A binder to this bacterial acyl carrier protein faces a mixed surface: a helix on which valine and leucine side chains lie among carboxylates, with more acidic residues in the adjoining loops. Covering the nonpolar patch is favorable, but carboxylates shielded from water in the process need polar partners. The binder here is a nanobody (VHH) of 113 residues. All structures and effects on binding are computational, judged from predicted interfaces rather than measured.

Target sequence: MSAVDAPASRLTPPVSERVRKIIASVIEVEIERVTDDAYLGVDLGADVLDQVELEVEIEDEFDVRFADDEFEIKRQTRVCDVIAQVQRKLAEGR

Starting nanobody: DVQLVESGGGLVQPGGSLRLSCAASESIAGINKLAWYRQGPGEQRELVAVIFSDLSTGYADSVKGRFTISRDNAKNMVYLLMSNLRPEDTAVYYCNRVNYEPWGQGTQVTVSS

Modelled complex:
Amino acid sequence: MSAVDAPASRLTPPVSERVRKIIASVIEVEIERVTDDAYLGVDLGADVLDQVELEVEIEDEFDVRFADDEFEIKRQTRVCDVIAQVQRKLAEGR
Amino acid sequence: DVQLVESGGGLVQPGGSLRLSCAASESIAGINKLAWYRQGPGEQRELVAVIFSDLSTGYADSVKGRFTISRDNAKNMVYLLMSNLRPEDTAVYYCNRVNYEPWGQGTQVTVSS
């Protein structure tokens, strides 16, 4: 992960932490519930609009734009799946 | 590049119905997420309904069971059928792609007795 994080610095939190905070904020759940294996729908209670808004907030946070078929956020998507998709997109944007 | 023009708003009594239309200047067949938003007096614009290219849909809790979004890719139209309208539904309604600018002029819906 690495290219955007400075070694001894905490000025820019890791991508995973930023994504989890966005998930917690959009779905309105405590950050402690946003674990890697949690399902957005079944475990966290996200509805379809939450999932659409999550994509928008991620695009805004990381200044990226996903193509229509590039990013998958659904009720059966896990937190770790969202993080992995964001990390992959950022790695491509070099 | 795609322009989306809203129409069909008006003044309606509580309990009434309206169908909003959204005409696109180009094909919408390649656009996955199309949505209706609304903005009430002094409020921020909020997402009301979304429809995907596979025709699955999502709705805000405040309108579930009363509003129906649909799309007609052949006619380049998106619709919002609103029934059992309440004064709280009073707003300017906008049609757009999710997270895209610019916004159209919208169409005013006023629910008042």
């Amino acid at each position: 992960m690495s290219a955007v994080d400075a070694p001894a610095s905490r000025l820019t939190p890791p991508v995973s932490e930023r994504v989890r905070k966005i998930i917690a904020s959009v779905i309105e759940v405590e950050i402690e519930r946003v674990t890697d294996d949690a399902y957005l729908g079944v475990d966290l209670g996200a509805d379809v609009l939450d999932q659409v808004e999550l994509e928008v907030e991620i695009e805004d946070e990381f200044d990226v734009r996903f193509a229509d078929d590039e990013f998958e956020i659904k009720r059966q998507t896990r937190v770790c799946d969202v993080i992995a998709q964001v990390q992959r997109k950022l790695a491509e944007g070099r | 590049d795609v322009q989306l023009v809203e129409s069909g708003g008006g003044l309606v009594q509580p309990g009434g119905s309206l169908r909003l239309s959204c005409a696109a200047s180009e094909s919408i067949a390649g656009i996955n997420k199309l949505a209706w938003y609304r903005q009430g007096p002094g409020e921020q614009r909020e997402l009301v309904a979304v429809i995907f290219s596979d025709l699955s849909t999502g709705y805000a809790d405040s309108v579930k069971g009363r509003f129906t979004i649909s799309r007609d890719n052949a006619k380049n139209m998106v619709y919002l059928l609103m029934s059992n309208l309440r004064p709280e539904d009073t707003a300017v309604y906008y049609c757009n792609r999710v997270n895209y600018e610019p916004w159209g002029q919208g169409t005013q819906v006023t629910v008042s007795s």

Residues are numbered sequentially along each chain, without an antibody numbering scheme. Initially, binder L47 (framework), V50 and F52 (CDR2) and V98 (CDR3) cover target V48, L49 and V52. In CDR1, N32 hydrogen-bonds to target D68 through backbone, and K33 forms a salt bridge with target E55. In CDR3, N99 rests on target V56 and hydrogen-bonds to E59. Framework D61 sits near the like charge of target D47.

All substitutions are in the binder. Each step is made on, and compared with, the baseline, meaning the best design so far.

## Step 1: CDR2 and CDR3

In this model, Y59->Q/N99->Q/Y100->R appears to leave the binder about as good at binding the target. The longer Q99 still rests on target V56 but loses the hydrogen bond to E59. Q59 grazes target L49 as the tyrosine did, and R100 brushes target F66, where Y100 had no steady contact. The lost bond may be minor or offset. The starting design remains the baseline.

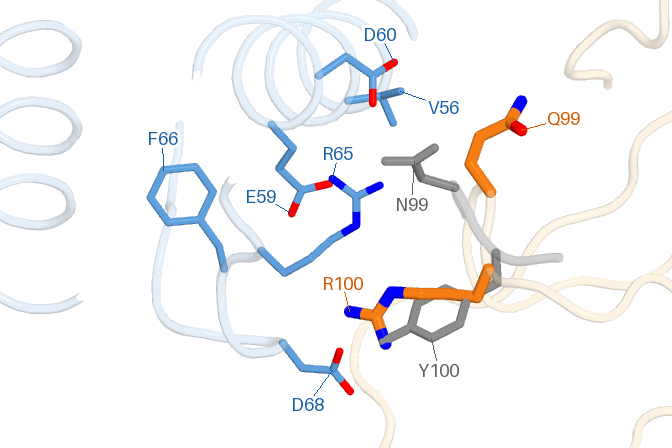
N99->Q and Y100->R near target V56, E59 and F66, with old side chains gray, new ones orange and target residues blue. Only one of the repeated predictions is pictured each time, with dashes for its possible hydrogen bonds; a bond that most other predictions lack is treated as absent in the text.

## Step 2: CDR1

Under G30->R/I31->V/K33->P, predicted binding is worse. Positions 30 and 31 only skim target D68, before and after. Proline at 33 removes the salt bridge to target E55 and makes no steady contact, a plausible cause of the decline. Binder D61 no longer lies near target D47, but any relief is insufficient, and the variant is dropped.

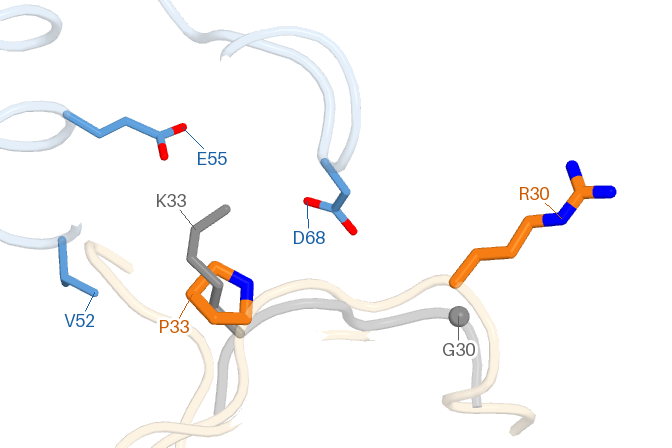
K33->P and G30->R with target V52, E55 and D68.

## Step 3: CDR2 and CDR3

Following V50->L/G58->L/Y100->T, the target is expected to be bound far worse than by the baseline. The variant cannot be placed reliably, so its contacts are unknown. V50 lay against target V52, and G58 at the edge of V48 and L49; larger side chains there may crowd the patch. Nothing is kept.

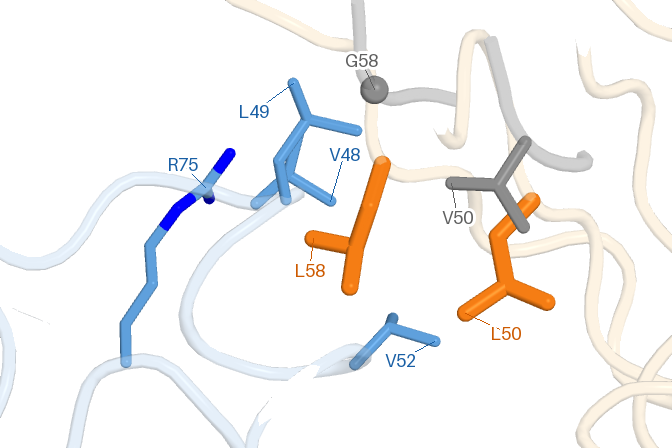
V50->L and G58->L with target V48, L49 and V52.

## Step 4: CDR2 and CDR3

All told, the G58->K/N99->V/Y100->F variant is predicted to bind more weakly, and is set aside. Its position on the target is also uncertain. Valine cannot reproduce the side-chain hydrogen bonding of N99 at target E59, and G58 again acquires a side chain. Either could contribute.

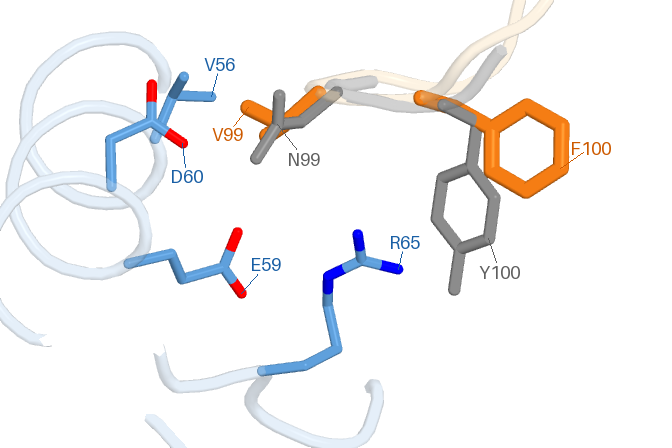
N99->V and Y100->F, laid onto the earlier design's pose, with target V56, E59, D60 and R65.

## Step 5: CDR2 and CDR3

In this model, T57->A/N99->H appears to make the binder better at binding the target. H99 retains the contact with target V56 and the hydrogen bond to E59, while also lying against E59 and bonding to D60. Imidazole offers both a flat face and polar nitrogens, which suits a valine bordered by carboxylates. Position 57 merely grazes target V48 in either form, so histidine is the likelier contributor, though it is not isolated. This variant becomes the baseline.

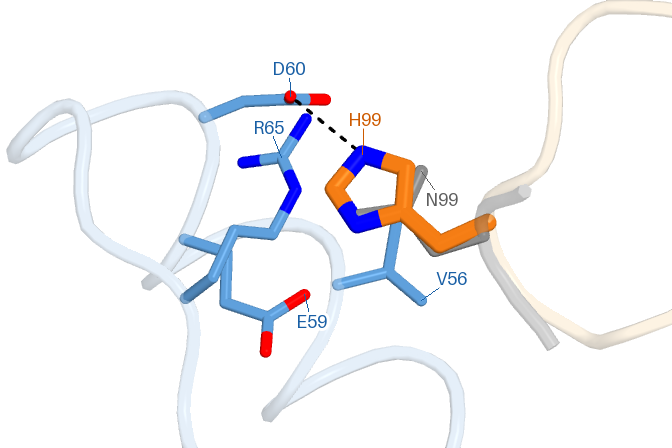
N99->H with target V56, E59, D60 and R65.

## Step 6: CDR1 and CDR2

Under K33->S/Y59->K, computed binding is far worse, and no dependable binding geometry emerges. Serine is too short and lacks the charge to replace the K33 salt bridge with target E55. However, step 2 lost that bridge with a smaller penalty, so replacing Y59, at the fringe of target D47 and L49, may also matter. The baseline stands.

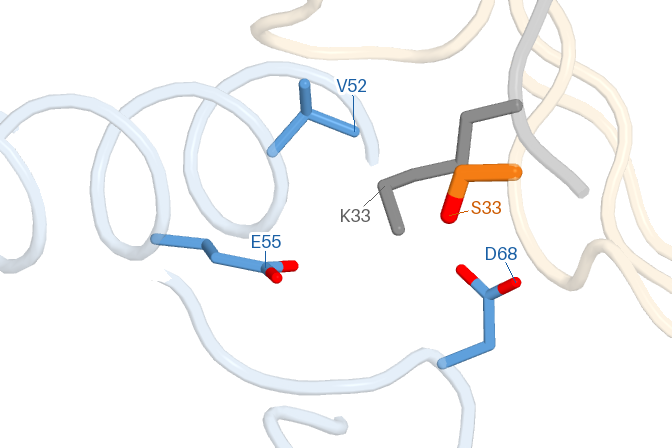
K33->S with target V52, E55 and D68.

## Step 7: CDR2 and CDR3

Following A57->F/Y59->V/H99->N, the target is predicted to be bound less well than by the baseline. The restored asparagine touches target V56 but lacks the histidine's bonds to E59 and D60. F57 and V59 stay as peripheral as their predecessors. This supports a role for H99, which is retained along with the rest of the baseline.

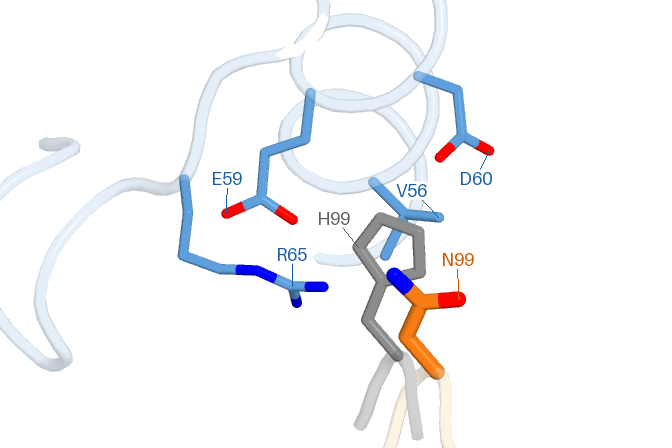
H99->N with target V56, E59, D60 and R65.

## Step 8: CDR2 and CDR3

All told, the G58->V/H99->P variant binds far more weakly in the model, with no trustworthy placement. Proline cannot donate hydrogen bonds to target E59 or D60 and constrains the loop, while valine adds branching beside target V48 and L49. The effects cannot be separated, and neither substitution is kept.

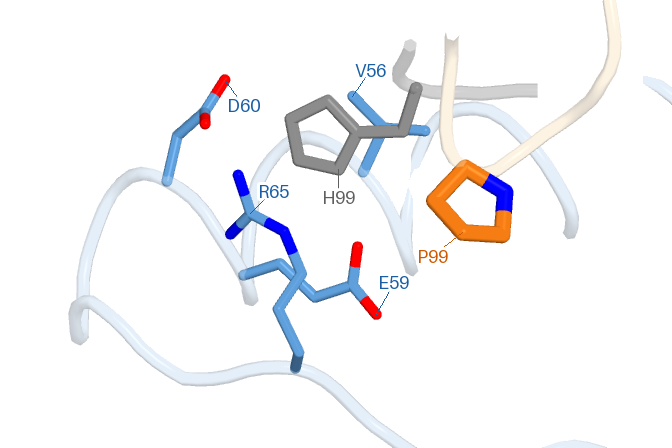
H99->P, laid onto the earlier design's pose, with target V56, E59, D60 and R65.

## Step 9: CDR1 and CDR2

In this model, G30->D/N32->H/F52->L appears to improve binding. N32 rested against target D68, whereas H32 makes a backbone hydrogen bond to it; D30 only skims that residue, as glycine did. L52 covers target V48 with less bulk than phenylalanine.

Unchanged binder residues gain too: K33 forms a salt bridge with target D68, V50 reaches L49, and H99 hydrogen-bonds to R65. Binder D61 also moves clear of target D47. This suggests a better seating of the whole binder, attributable to no single substitution. All three enter the baseline.

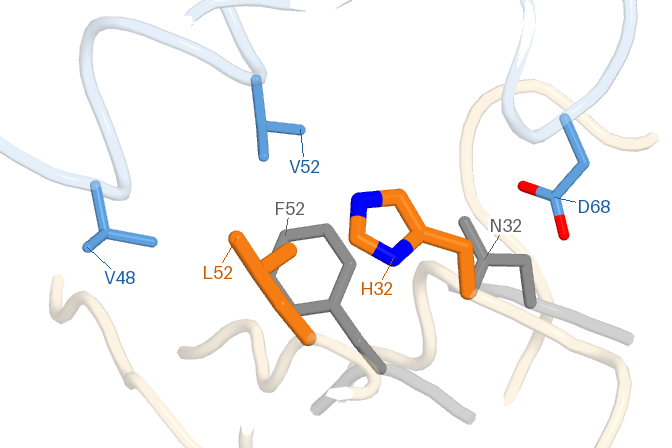
N32->H and F52->L with target V48, V52 and D68.

## Step 10: CDR2 and CDR3

Under A57->T/H99->G, predicted binding is far worse. Glycine gives up all the histidine's contacts with target V56, E59, D60 and R65, and the backbone bond between binder H32 and target D68 also disappears. T57 grazes target V48 just as alanine does, so the missing imidazole is the probable cause. The variant is discarded.

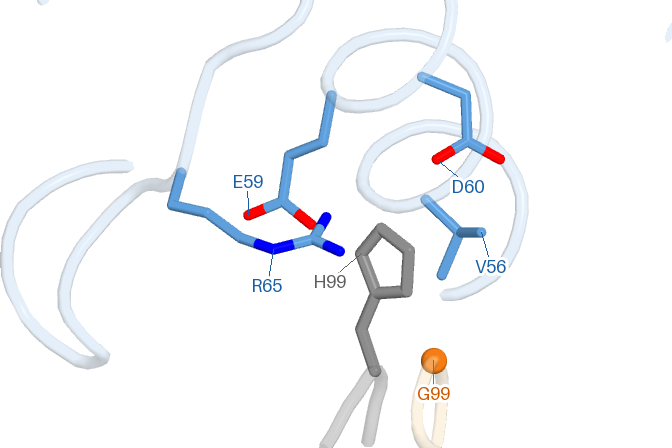
H99->G with target V56, E59, D60 and R65.

## Step 11: CDR2 and CDR3

Following V50->T/Y59->L/Y100->K, the target is expected to be bound much worse, and the baseline holds. Some contacts are added: T50 touches target V48 as well as L49 and V52, and K100 bonds to the backbone of target F66. L59 remains marginal. However, binder K33 trades its salt bridge with target D68 for a backbone hydrogen bond, and H99 loses target E59. Those losses, and a hydroxyl placed against nonpolar side chains, may outweigh the additions.

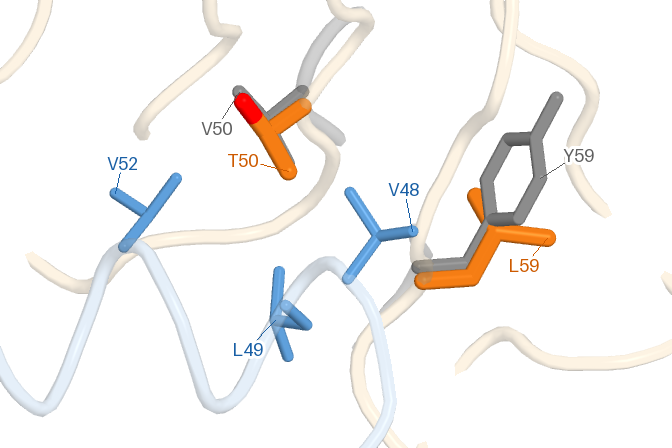
V50->T and Y59->L with target V48, L49 and V52.

## Step 12: CDR2

All told, the L52->F/S56->D variant is computed to bind more weakly and is not adopted. F52 reaches target V52 as well as V48, while D56 loses serine's slight contact with V48. Several gains of step 9 reverse: binder H32 and K33 lose their respective hydrogen bond and salt bridge to target D68, V50 leaves target L49, and D61 again approaches target D47. The larger ring may shift the binder, though extra negative charge facing an acidic target could also hurt.

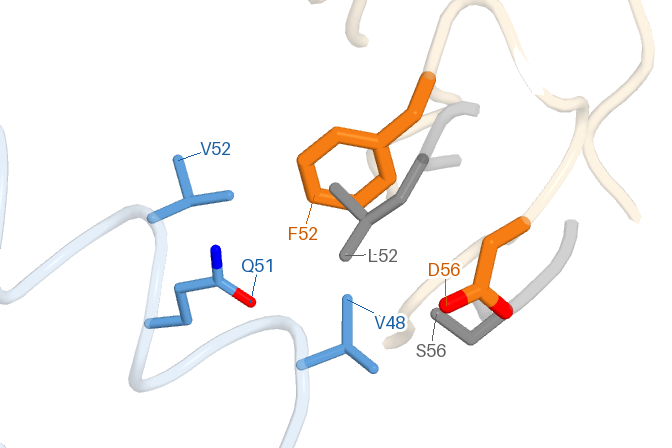
L52->F and S56->D with target V48, Q51 and V52.

## Step 13: CDR2

In this model, G58->I/Y59->R appears to leave the binder far worse at binding, with its placement unresolved. Both original residues only border the target's nonpolar patch, so lost contacts explain little. Glycine may provide clearance or a backbone conformation that isoleucine cannot. The baseline is unchanged.

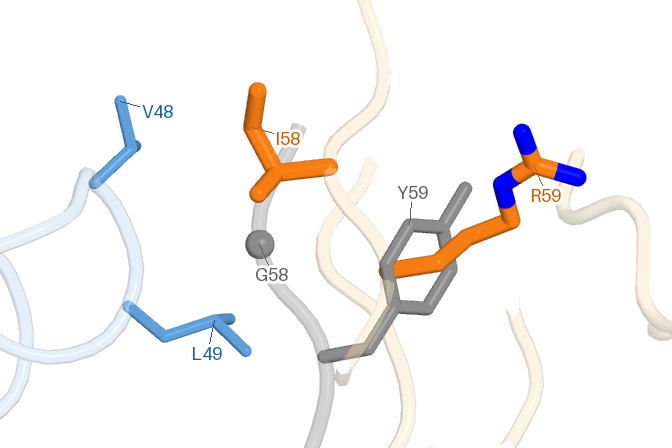
G58->I and Y59->R with target V48 and L49.

## Step 14: CDR2 and CDR3

Under S56->F/Y100->W, modelled binding is worse. Neither new ring finds a steady partner, and the only apparent loss is the light touch of S56 on target V48. The contacts do not explain the decline, and neither substitution is carried forward.

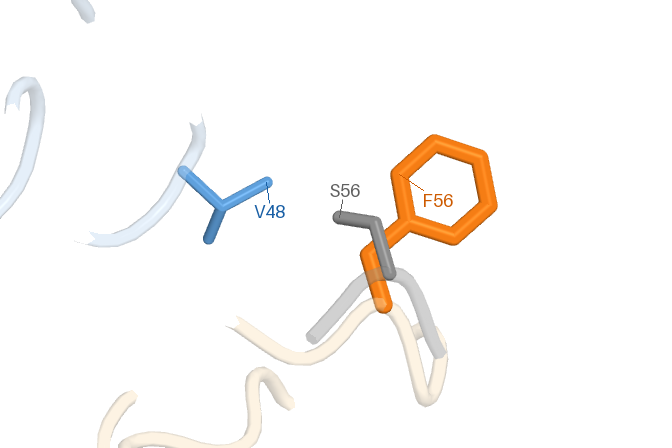
S56->F with target V48.

## Step 15: CDR1, CDR2 and CDR3

Following H32->N/A57->T/H99->G, the target is predicted to be bound far worse than by the baseline. N32 keeps the backbone bond to target D68, and T57 stays marginal, but G99 only brushes target E59 and R65. With the position 32 bond intact this time, the decline shared with step 10 points more firmly to losing histidine 99. The variant is dropped.

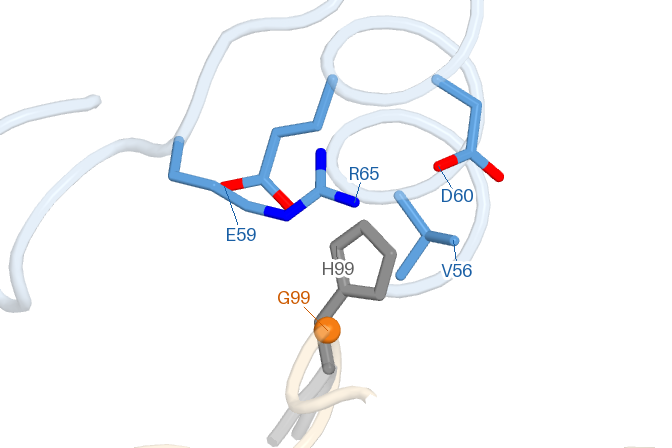
H99->G with target V56, E59, D60 and R65.

## Step 16: CDR1, CDR2 and CDR3

All told, the K33->S/G58->E/Y100->S variant is expected to bind far more weakly, and it has no reliable orientation on the target. Baseline K33 lays its chain against target V52 and pairs with both E55 and D68, which serine cannot do. E58 also adds bulk and negative charge in place of glycine. None is retained.

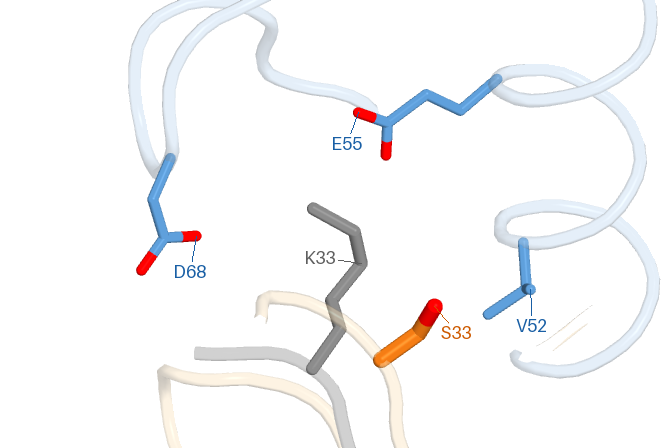
K33->S with target V52, E55 and D68.

## Step 17: CDR2

In this model, V50->I/L52->I/A57->R appears to weaken binding greatly. I50 keeps target V52 but loses L49, I52 no longer holds V48, and R57 stays peripheral. Binder K33 loses its salt bridge to target D68, and H99 its bond to R65. Side-chain shape seems to matter here, since both isoleucines preserve hydrophobicity yet cover less. The baseline stays.

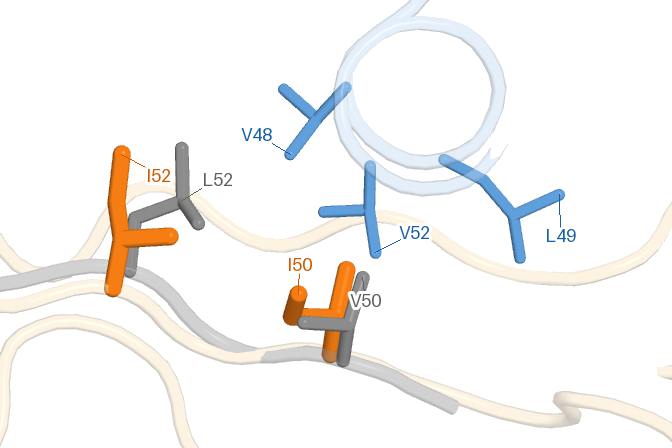
V50->I and L52->I with target V48, L49 and V52.

## Step 18: CDR1 and CDR2

Under I31->K/S56->Y/A57->F, predicted binding is far worse. Y56 reaches well beyond serine, contacting target V48, I73, K74 and R75 and hydrogen-bonding to Q51. K31 loses isoleucine's slight contact with target D68, and F57 still just grazes V48. The salt bridge from binder K33 to target D68 and the bond from H99 to R65 break, suggesting that the new foothold comes at the expense of the central fit. It is not kept.

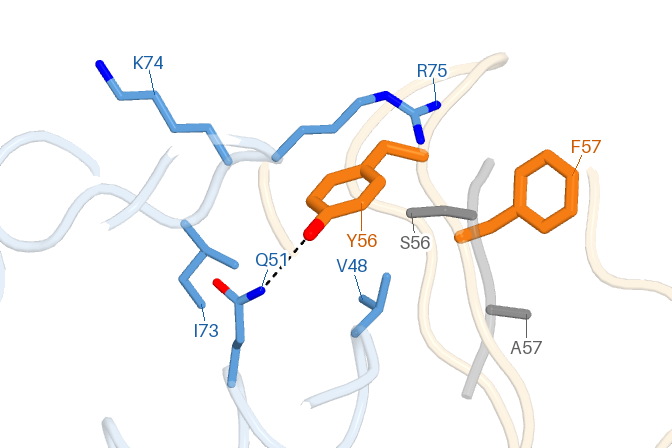
S56->Y and A57->F with target V48, Q51, I73, K74 and R75.

## Step 19: CDR1, CDR2 and CDR3

Following H32->R/L52->Y/V98->I, the target is expected to be bound far worse than by the baseline. R32 keeps the backbone bond to target D68, rests against it and bonds to the backbone of F71. Y52 spans target V48 and V52, and I98 stays on V52. Binder V50 loses target L49, as it did when phenylalanine returned to position 52. Crowding is possible, but the contacts do not account for so large a decline. The variant is set aside.

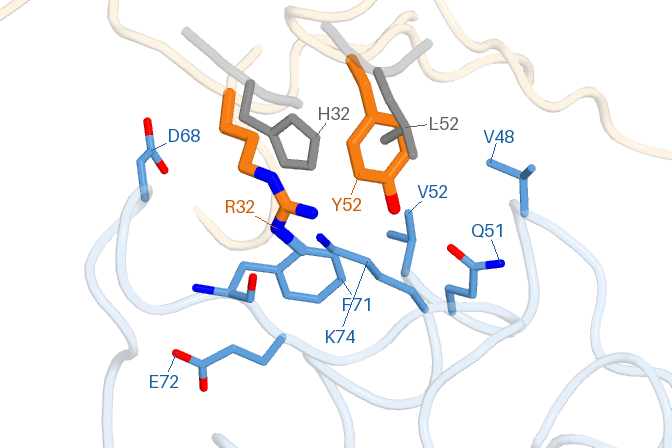
H32->R and L52->Y with target V48, V52, D68 and F71.

## What the target favors

The best design is that of step 9, carrying G30->D/N32->H/F52->L/T57->A/N99->H. It is predicted to bind far better than the starting nanobody, with moderate confidence in the modelled interface.

Final nanobody: DVQLVESGGGLVQPGGSLRLSCAASESIADIHKLAWYRQGPGEQRELVAVILSDLSAGYADSVKGRFTISRDNAKNMVYLLMSNLRPEDTAVYYCNRVHYEPWGQGTQVTVSS

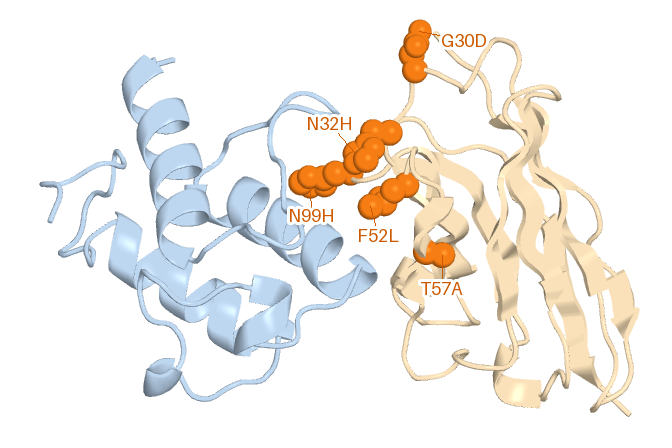
The final complex, with the target pale blue, the binder pale orange and side chains that differ from the start as orange spheres.

The predictions favor modest aliphatic side chains over the target's nonpolar patch: binder L47 on target L49 and E53, V50 on L49 and V52, L52 on V48, and V98 on V52. Around these, they favor well-placed partners for the carboxylates. Binder K33 bridges target E55 and D68, H32 adds a backbone bond to D68, and framework K64 pairs with target D47. Histidine at 99 rests on target V56 while hydrogen-bonding to E59, D60 and R65.

Because substitutions were made in groups, individual preferences remain inferences. The predictions argue against removing K33 or H99, against larger or polar residues at 50, and against aromatics or isoleucine at 52. They also favor keeping G58, since every variant replacing it lacked a reliable placement. Added contacts from positions 56 and 100 brought no predicted gain in variants that lost central polar bonds, so the fit of the existing interface appears to matter more than extending it.